# Side-chain replacements in a minibinder against a DUF5678 protein

The target is a DUF5678 domain-containing protein, or possibly one domain of it, from an unclassified Caudoviricetes virus. Its site combines helices, a strand and loops, mixing hydrophobic and charged side chains.

Target sequence: METIFKKERAYFEKKLPEFLKDHRNQIVAIEDEHVIGFFQSMDEALENLIYEMHKKPGTFIVQKVIPLEEELAVVTRVHF

Starting binder sequence: QIFPEEFTEEDAEYFLENPEEGLEAAAEFGEDLFEQVREILETPASSERSRRAKAEYIVELFRRYLAQ

Predicted structure:
């Protein structure tokens, strides 16, 4: 199993209950083990992170803030 | 194999124009890459600038998985 961004994804999962309080359906951007921003869409997130904040692709993740149950429903529709 | 040993911005733009093919390619490397690109590929870019940002991000992700 490929584990690029393992640290960042673990941080996201740990903080997800907290993110869901005020940021449901937003995009969270995480670098290492801290939030670098919340955005209303993936387009806004990537434009801001790459072109305005000059973050390098590969140093951060972007993830939609949804309950794990909803994430699982999407994954099970694609047979792995 | 669907994509070359060297993944380029042209390849990422093709996946943005053909999201199902990009998702199939990502799934061949596992749930991890698929989950990271799913939202990016399933939502159409709202502008040319957004599309380029998506392409740059996707290029780096695929290159890292291909380098394994």
């Amino acid at each position: 199993m490929e584990t690029i961004f393992k640290k960042e994804r673990a941080y996201f999962e740990k903080k997800l209950p907290e993110f869901l309080k005020d940021h449901r359906n937003q995009i969270v951007a995480i670098e290492d083990e801290h939030v670098i921003g919340f955005f209303q869409s993936m387009d806004e997130a990537l434009e801001n992170l790459i072109y305005e904040m000059h973050k390098k692709p590969g140093t951060f993740i972007v993830q939609k803030v949804i309950p794990l149950e909803e994430e699982l429903a999407v994954v099970t529709r694609v047979h792995f | 194999q669907i994509f070359p040993e060297e993944f380029t911005e042209e390849d990422a733009e093709y996946f943005l124009e053909n999201p199902e093919e990009g998702l199939e390619a990502a799934a061949e490397f596992g749930e991890d890459l698929f989950e990271q690109v799913r939202e990016i590929l399933e939502t159409p870019a709202s502008s040319e600038r957004s599309r380029r940002a998506k392409a740059e991000y996707i290029v780096e992700l695929f290159r890292r998985y291909l380098a394994q």

The 68-residue binder met the site mainly through its third and fourth helices. Each candidate was made from, and compared with, the best design so far, called the parent. Every structure and every rise, fall or tie described here was computed, not measured.

## Glu35→Lys/Ala53→Tyr

Binder Glu35, in the third helix, paired with target Arg9 but lay near the like-charged Glu71. Ala53, in the fourth, rested against target Leu46, Glu47 and Tyr51.

Predicted affinity decreased sharply. Lys35 paired with target Glu71 but faced Arg9, trading one repulsion for another. Tyr53 reached target Ile50 but lost the backbone hydrogen bond to Tyr51, perhaps because its ring crowded the helices.

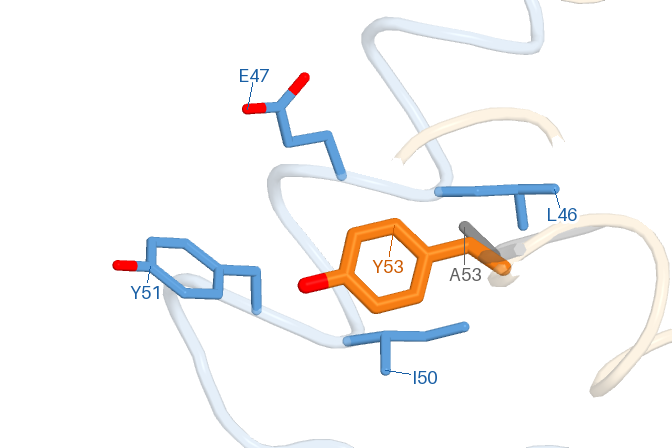
Ala53→Tyr beside target Leu46, Glu47, Ile50 and Tyr51, with the old side chain gray, the new one orange and target residues blue. In every panel, a dashed line is a polar contact in that particular model; the text counts only contacts that most of the models share.

## Glu31→Pro/Ser50→Ala/Tyr57→Gln

Binder Glu31 touched target Val75 and Phe80, and Ser50 hydrogen-bonded to Glu47. Tyr57 lay against target Leu46, Pro57, Phe60 and Val62, bonding to the Phe60 backbone.

The modelled interface improved, making this candidate the parent. Pro31 had no lasting contact, while Ala50 still fitted against target Asp43 and Glu47. Gln57 bonded to the backbones of both target Gly58 and Phe60. An amide plausibly suits this loop, although the gain belongs to the replacements jointly.

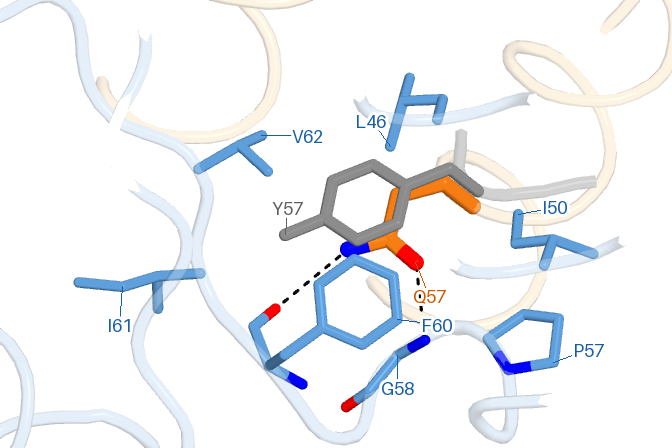
Tyr57→Gln among target Leu46, Pro57, Gly58, Phe60 and Val62.

## Glu35→Gln/Lys54→Phe/Glu60→Lys

Binder Glu35 still sat near target Glu71. Lys54 formed a salt bridge with target Asp43 and leaned on Leu46, and Glu60 touched Pro57.

Predicted affinity decreased. Gln35 hydrogen-bonded to target Glu71, and Lys60 kept the Pro57 contact. Phe54 spread over target Met42, Asp43 and Leu46, but probably left the aspartate wanting a positive partner.

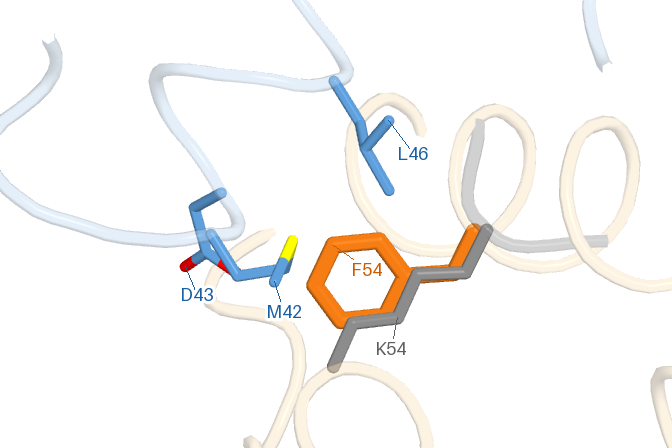
Lys54→Phe beside target Met42, Asp43 and Leu46.

## Ile40→Lys/Arg64→Trp

Binder Ile40 touched target Leu46. Arg64, late in the fourth helix, lay along target Ile4 and hydrogen-bonded to the Gly58 backbone.

The modelled interface deteriorated badly. Lys40 only grazed target Leu46 and Val62, a greasy setting for a charge. Trp64 covered target Glu2, Thr3 and Ile4 but lost the Gly58 bond. Either change could have been costly.

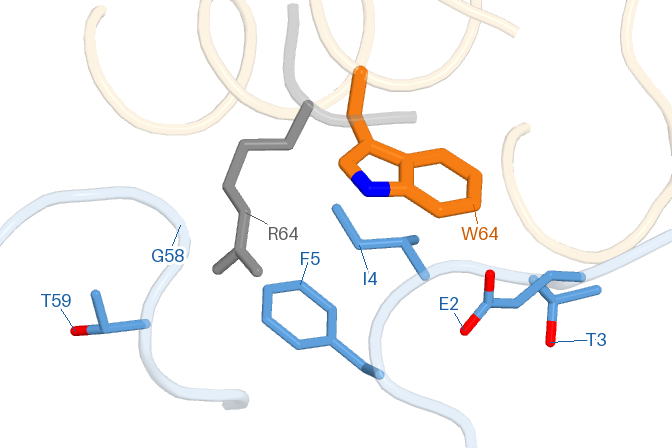
Arg64→Trp near target Glu2, Thr3, Ile4 and Gly58.

## Ser46→Thr/Gln57→Thr

Binder Ser46, in the loop before the fourth helix, hydrogen-bonded to target Asp43. Gln57 held the target backbone at Gly58 and Phe60.

This pair decreased predicted affinity. Thr46 preserved the serine's bonds, whereas Thr57 made only glancing contacts. Threonine was probably too short to reach the target loop.

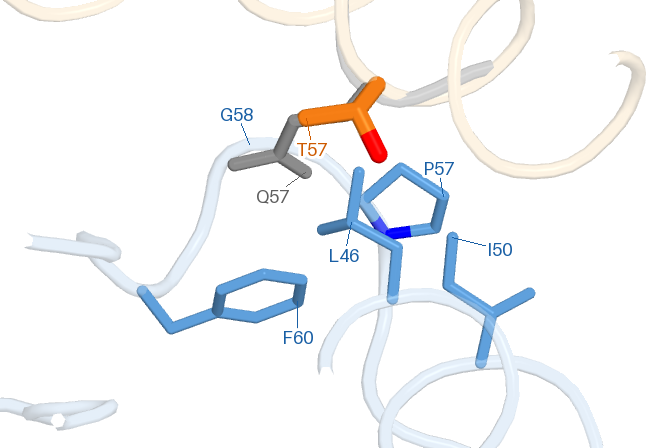
Gln57→Thr near target Leu46, Gly58 and Phe60.

## Glu35→Lys/Arg49→Lys/Leu61→Phe

Binder Glu35 neighboured target Glu71, and Leu61 touched Phe5. Arg49, early in the fourth helix, rested on target Tyr51 and formed salt bridges with Glu47 and Glu52.

The modelled interface deteriorated. Phe61 added contact with target Gly58, but Lys35 faced Arg9, and Lys49 lost the bridge to Glu47. Arginine's broad charged group may span neighbouring acids better than lysine's compact tip.

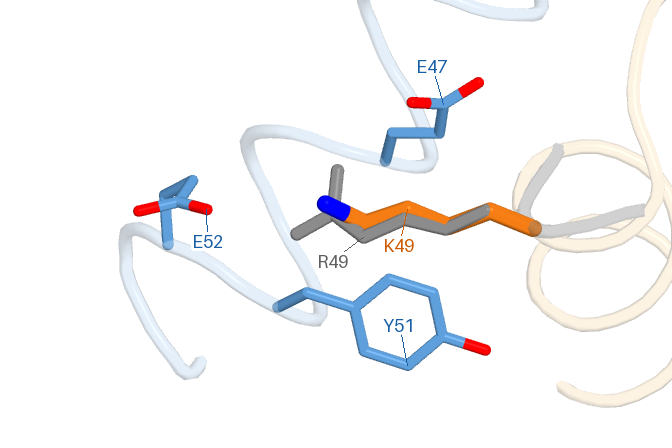
Arg49→Lys beside target Glu47, Tyr51 and Glu52.

## Asp32→Ser/Arg64→Tyr

Binder Asp32, near the start of the third helix, touched target Thr3, while Arg64 linked Ile4 and Gly58.

A decrease in predicted affinity followed. Ser32 gained a backbone hydrogen bond to target Glu2. Tyr64 stayed on target Ile4 without bonding to Gly58, suggesting that a ring supplied only part of what arginine offered.

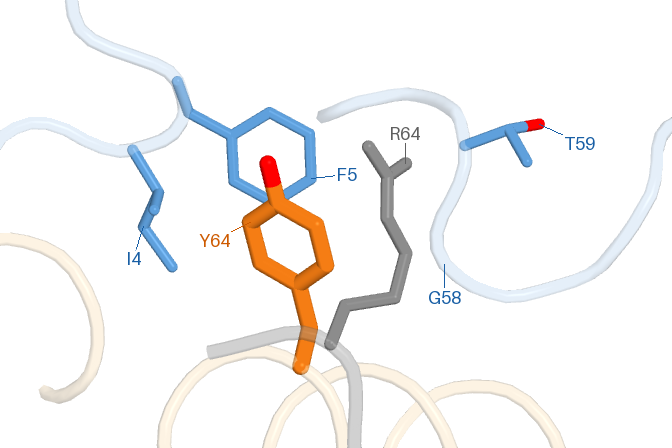
Arg64→Tyr near target Ile4, Phe5 and Gly58.

## Phe34→Asn/Ala45→Gly/Arg64→Gln

Binder Phe34 rested on target Phe80, and the loop residue Ala45 brushed Asp43. Arg64 spanned target Ile4 and Gly58.

Predicted affinity decreased steeply. Asn34 had no stable partner, and Gly45 remained peripheral. Gln64 kept the bond to target Gly58 but left Ile4, so that bond alone did not protect the candidate. Lost hydrophobic contact was a likely cost.

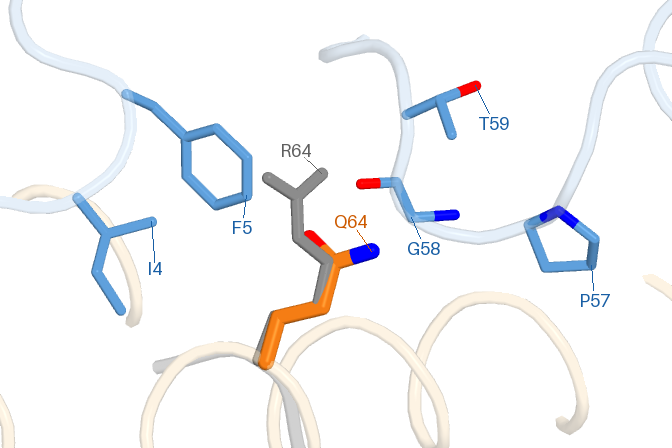
Arg64→Gln near target Ile4, Pro57 and Gly58.

## Ile40→Leu/Arg64→Ser

Binder Ile40 sat against target Leu46, and Arg64 against Ile4 and Gly58.

Here the modelled interface deteriorated. Leu40 kept target Leu46 and added Met42, but Ser64 scarcely reached Ile4 and lost Gly58. The shortened side chain at 64 seemed the likelier cause.

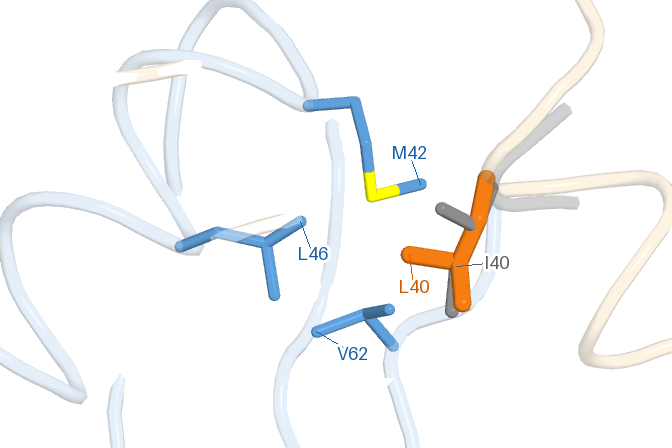
Ile40→Leu beside target Met42, Leu46 and Val62.

## Lys54→Arg/Leu61→Ala

Binder Lys54 paired with target Asp43 beside Leu46, and Leu61 contacted Phe5.

Predicted affinity was essentially unchanged, and the parent stayed. Arg54 retained the salt bridge and added target Met42, while Ala61 still touched Phe5. Both positions appeared tolerant, though opposing effects could have cancelled.

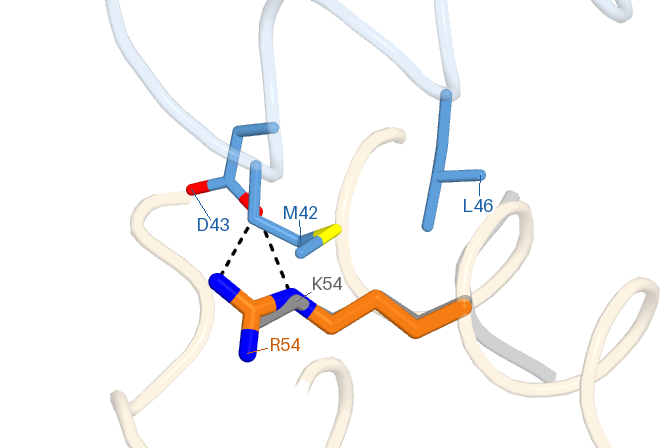
Lys54→Arg beside target Met42, Asp43 and Leu46.

## Glu39→Ser/Ile40→Val/Ala45→Lys

Binder Glu39, in the third helix, hydrogen-bonded to Gln63 on the target strand. Ile40 touched target Leu46, and Ala45 skimmed Asp43.

The modelled interface deteriorated greatly. Ser39 lost the bond, probably for lack of reach. Val40 still met target Leu46, and Lys45 formed no salt bridge with Asp43. Nearby, binder Ser46 lost its backbone bond to that aspartate, possibly adding to the cost.

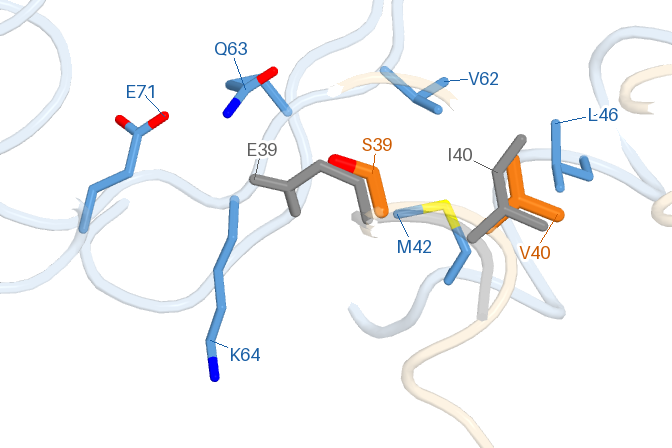
Glu39→Ser/Ile40→Val near target Met42, Leu46, Val62 and Gln63.

## Asp32→Gly/Glu39→Gln

Binder Asp32 lay against target Thr3, and Glu39 bonded to Gln63.

Predicted affinity increased, and this candidate became the parent. Gly32 made no persistent contact. Gln39 kept target Gln63 and added hydrogen bonds to the backbones of Val62 and Lys64. Unlike a carboxylate, an amide both donates and accepts hydrogen bonds, which likely suited the strand, although neither replacement was tried alone.

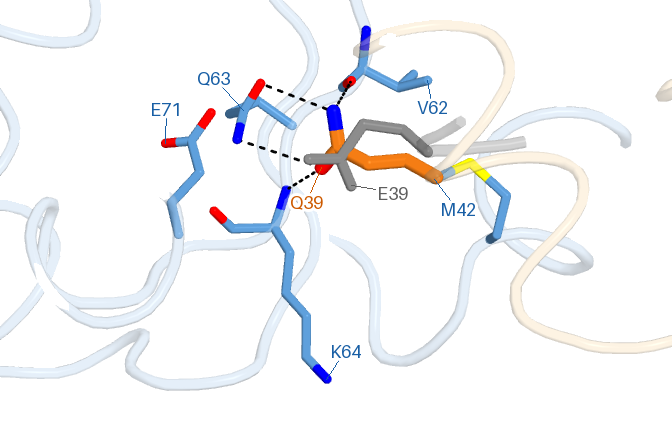
Glu39→Gln beside target Val62, Gln63 and Lys64.

## Arg64→Tyr/Tyr65→Lys

Binder Arg64 and Tyr65 both now touched target Ile4 and Phe5, with the arginine still bonded to Gly58.

The result was a large decrease in predicted affinity. Tyr64 kept only target Ile4, and Lys65 bonded to the Glu2 backbone instead of covering the hydrophobic pair. Losing the arginine's combined packing and hydrogen bonding probably contributed.

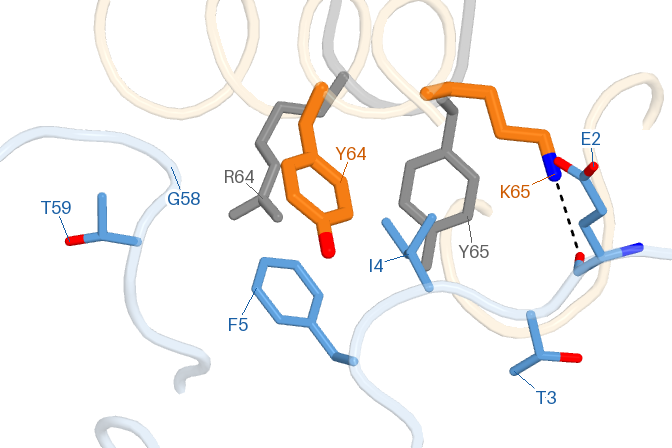
Arg64→Tyr/Tyr65→Lys near target Glu2, Ile4, Phe5 and Gly58.

## Arg38→Met/Glu42→Met/Ala53→Arg

Binder Arg38 touched target Val74, and Glu42 formed a salt bridge with Lys64. Ala53 nestled against target Leu46, Glu47 and Tyr51.

The modelled interface deteriorated severely. No reliable placement of the binder emerged, so contacts could not explain the result. Methionine at 42 cannot form a salt bridge, and bulk at 53 may again have been unwelcome.

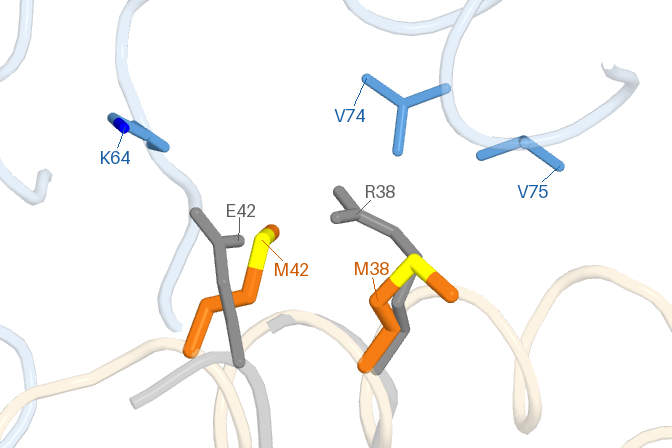
Arg38→Met/Glu42→Met, laid onto the parent's pose, near target Lys64, Val74 and Val75.

## Gln39→Arg/Arg64→His

Binder Gln39 bonded to the target strand from Val62 to Lys64, and Arg64 engaged Ile4, Phe5 and Gly58.

Predicted affinity decreased with this pair. Arg39 exchanged the strand bonds for a salt bridge with target Glu71, bringing its charge close to Lys64. His64 retained only target Ile4. The new bridge apparently could not repay these losses.

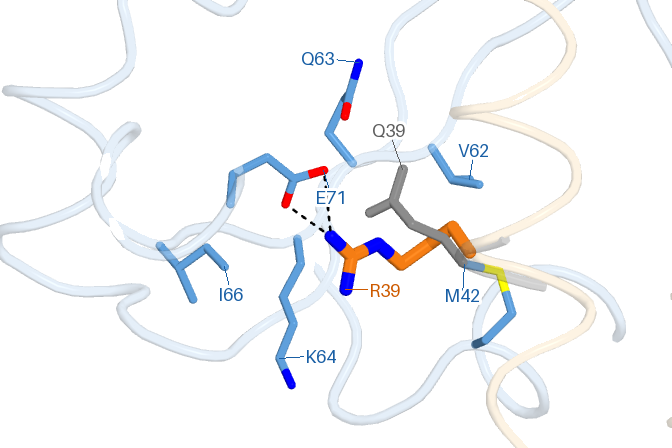
Gln39→Arg near target Val62, Gln63, Lys64 and Glu71.

## Glu35→Asn/Tyr65→Ala

Binder Glu35 pressed against the like-charged target Glu71, and Tyr65 covered Ile4 and Phe5.

The modelled interface improved, and both replacements were kept. Asn35 had no regular contact, and Ala65 merely brushed target Ile4, while binder Pro31 and Gly32 settled against target Thr3. Relief of repulsion may have helped, though it had not rescued the Gln35 candidate. The ring at 65 was evidently dispensable here.

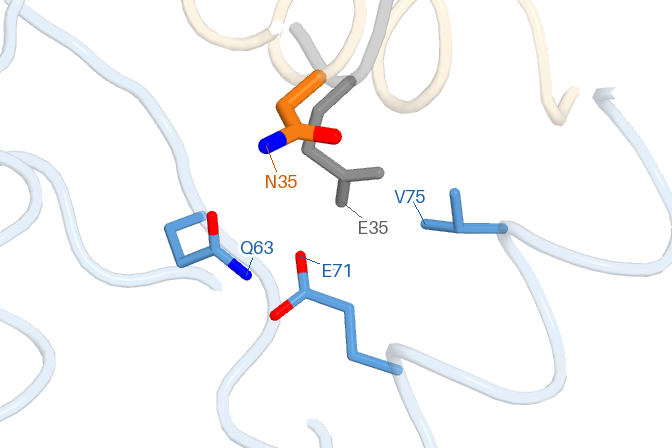
Glu35→Asn near target Gln63, Glu71 and Val75.

## The resulting design

That last candidate was the best overall, with a confidently modelled interface and predicted affinity far above the start. It carried Glu31→Pro/Asp32→Gly/Glu35→Asn/Glu39→Gln/Ser50→Ala/Tyr57→Gln/Tyr65→Ala.

Final binder sequence: QIFPEEFTEEDAEYFLENPEEGLEAAAEFGPGLFNQVRQILETPASSERARRAKAEQIVELFRRALAQ

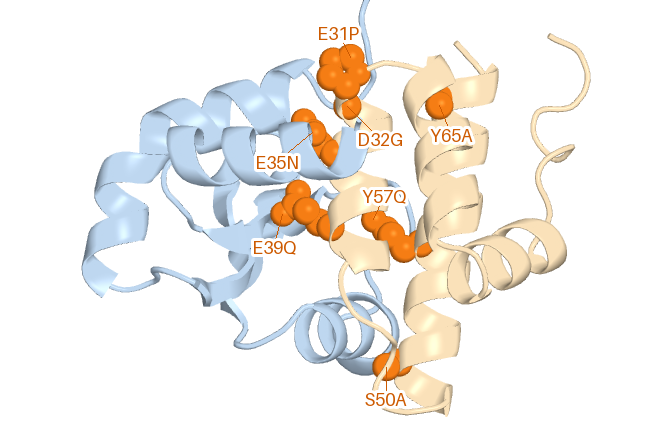
The final complex, with the target pale blue, the binder pale orange and side chains that differ from the start shown as orange spheres.

## What this target wants from a binder

Because replacements always came in groups, these preferences are inferences. The predictions favor glutamine at binder positions 39 and 57, long enough to hydrogen-bond to the target's Val62–Lys64 strand and its Gly58–Phe60 loop. They also favor arginine at binder 64, covering target Ile4 and Phe5 while bonding to Gly58. Every candidate that replaced it fared worse.

Along the target's acidic helix, the predictions favor binder Arg49 for Glu47 and Glu52, and lysine or arginine at 54 with a hydroxyl at 46 for Asp43. Small residues at binder 50 and 53 and an aliphatic one at 40 complete the fit around target Leu46 and Glu47.

The choices to avoid appear to be bulk at binder 53, short side chains at 39, 57 or 64, and lysine at 35 or 40. At binder 35, between target Arg9 and Glu71, the best design used a small neutral residue.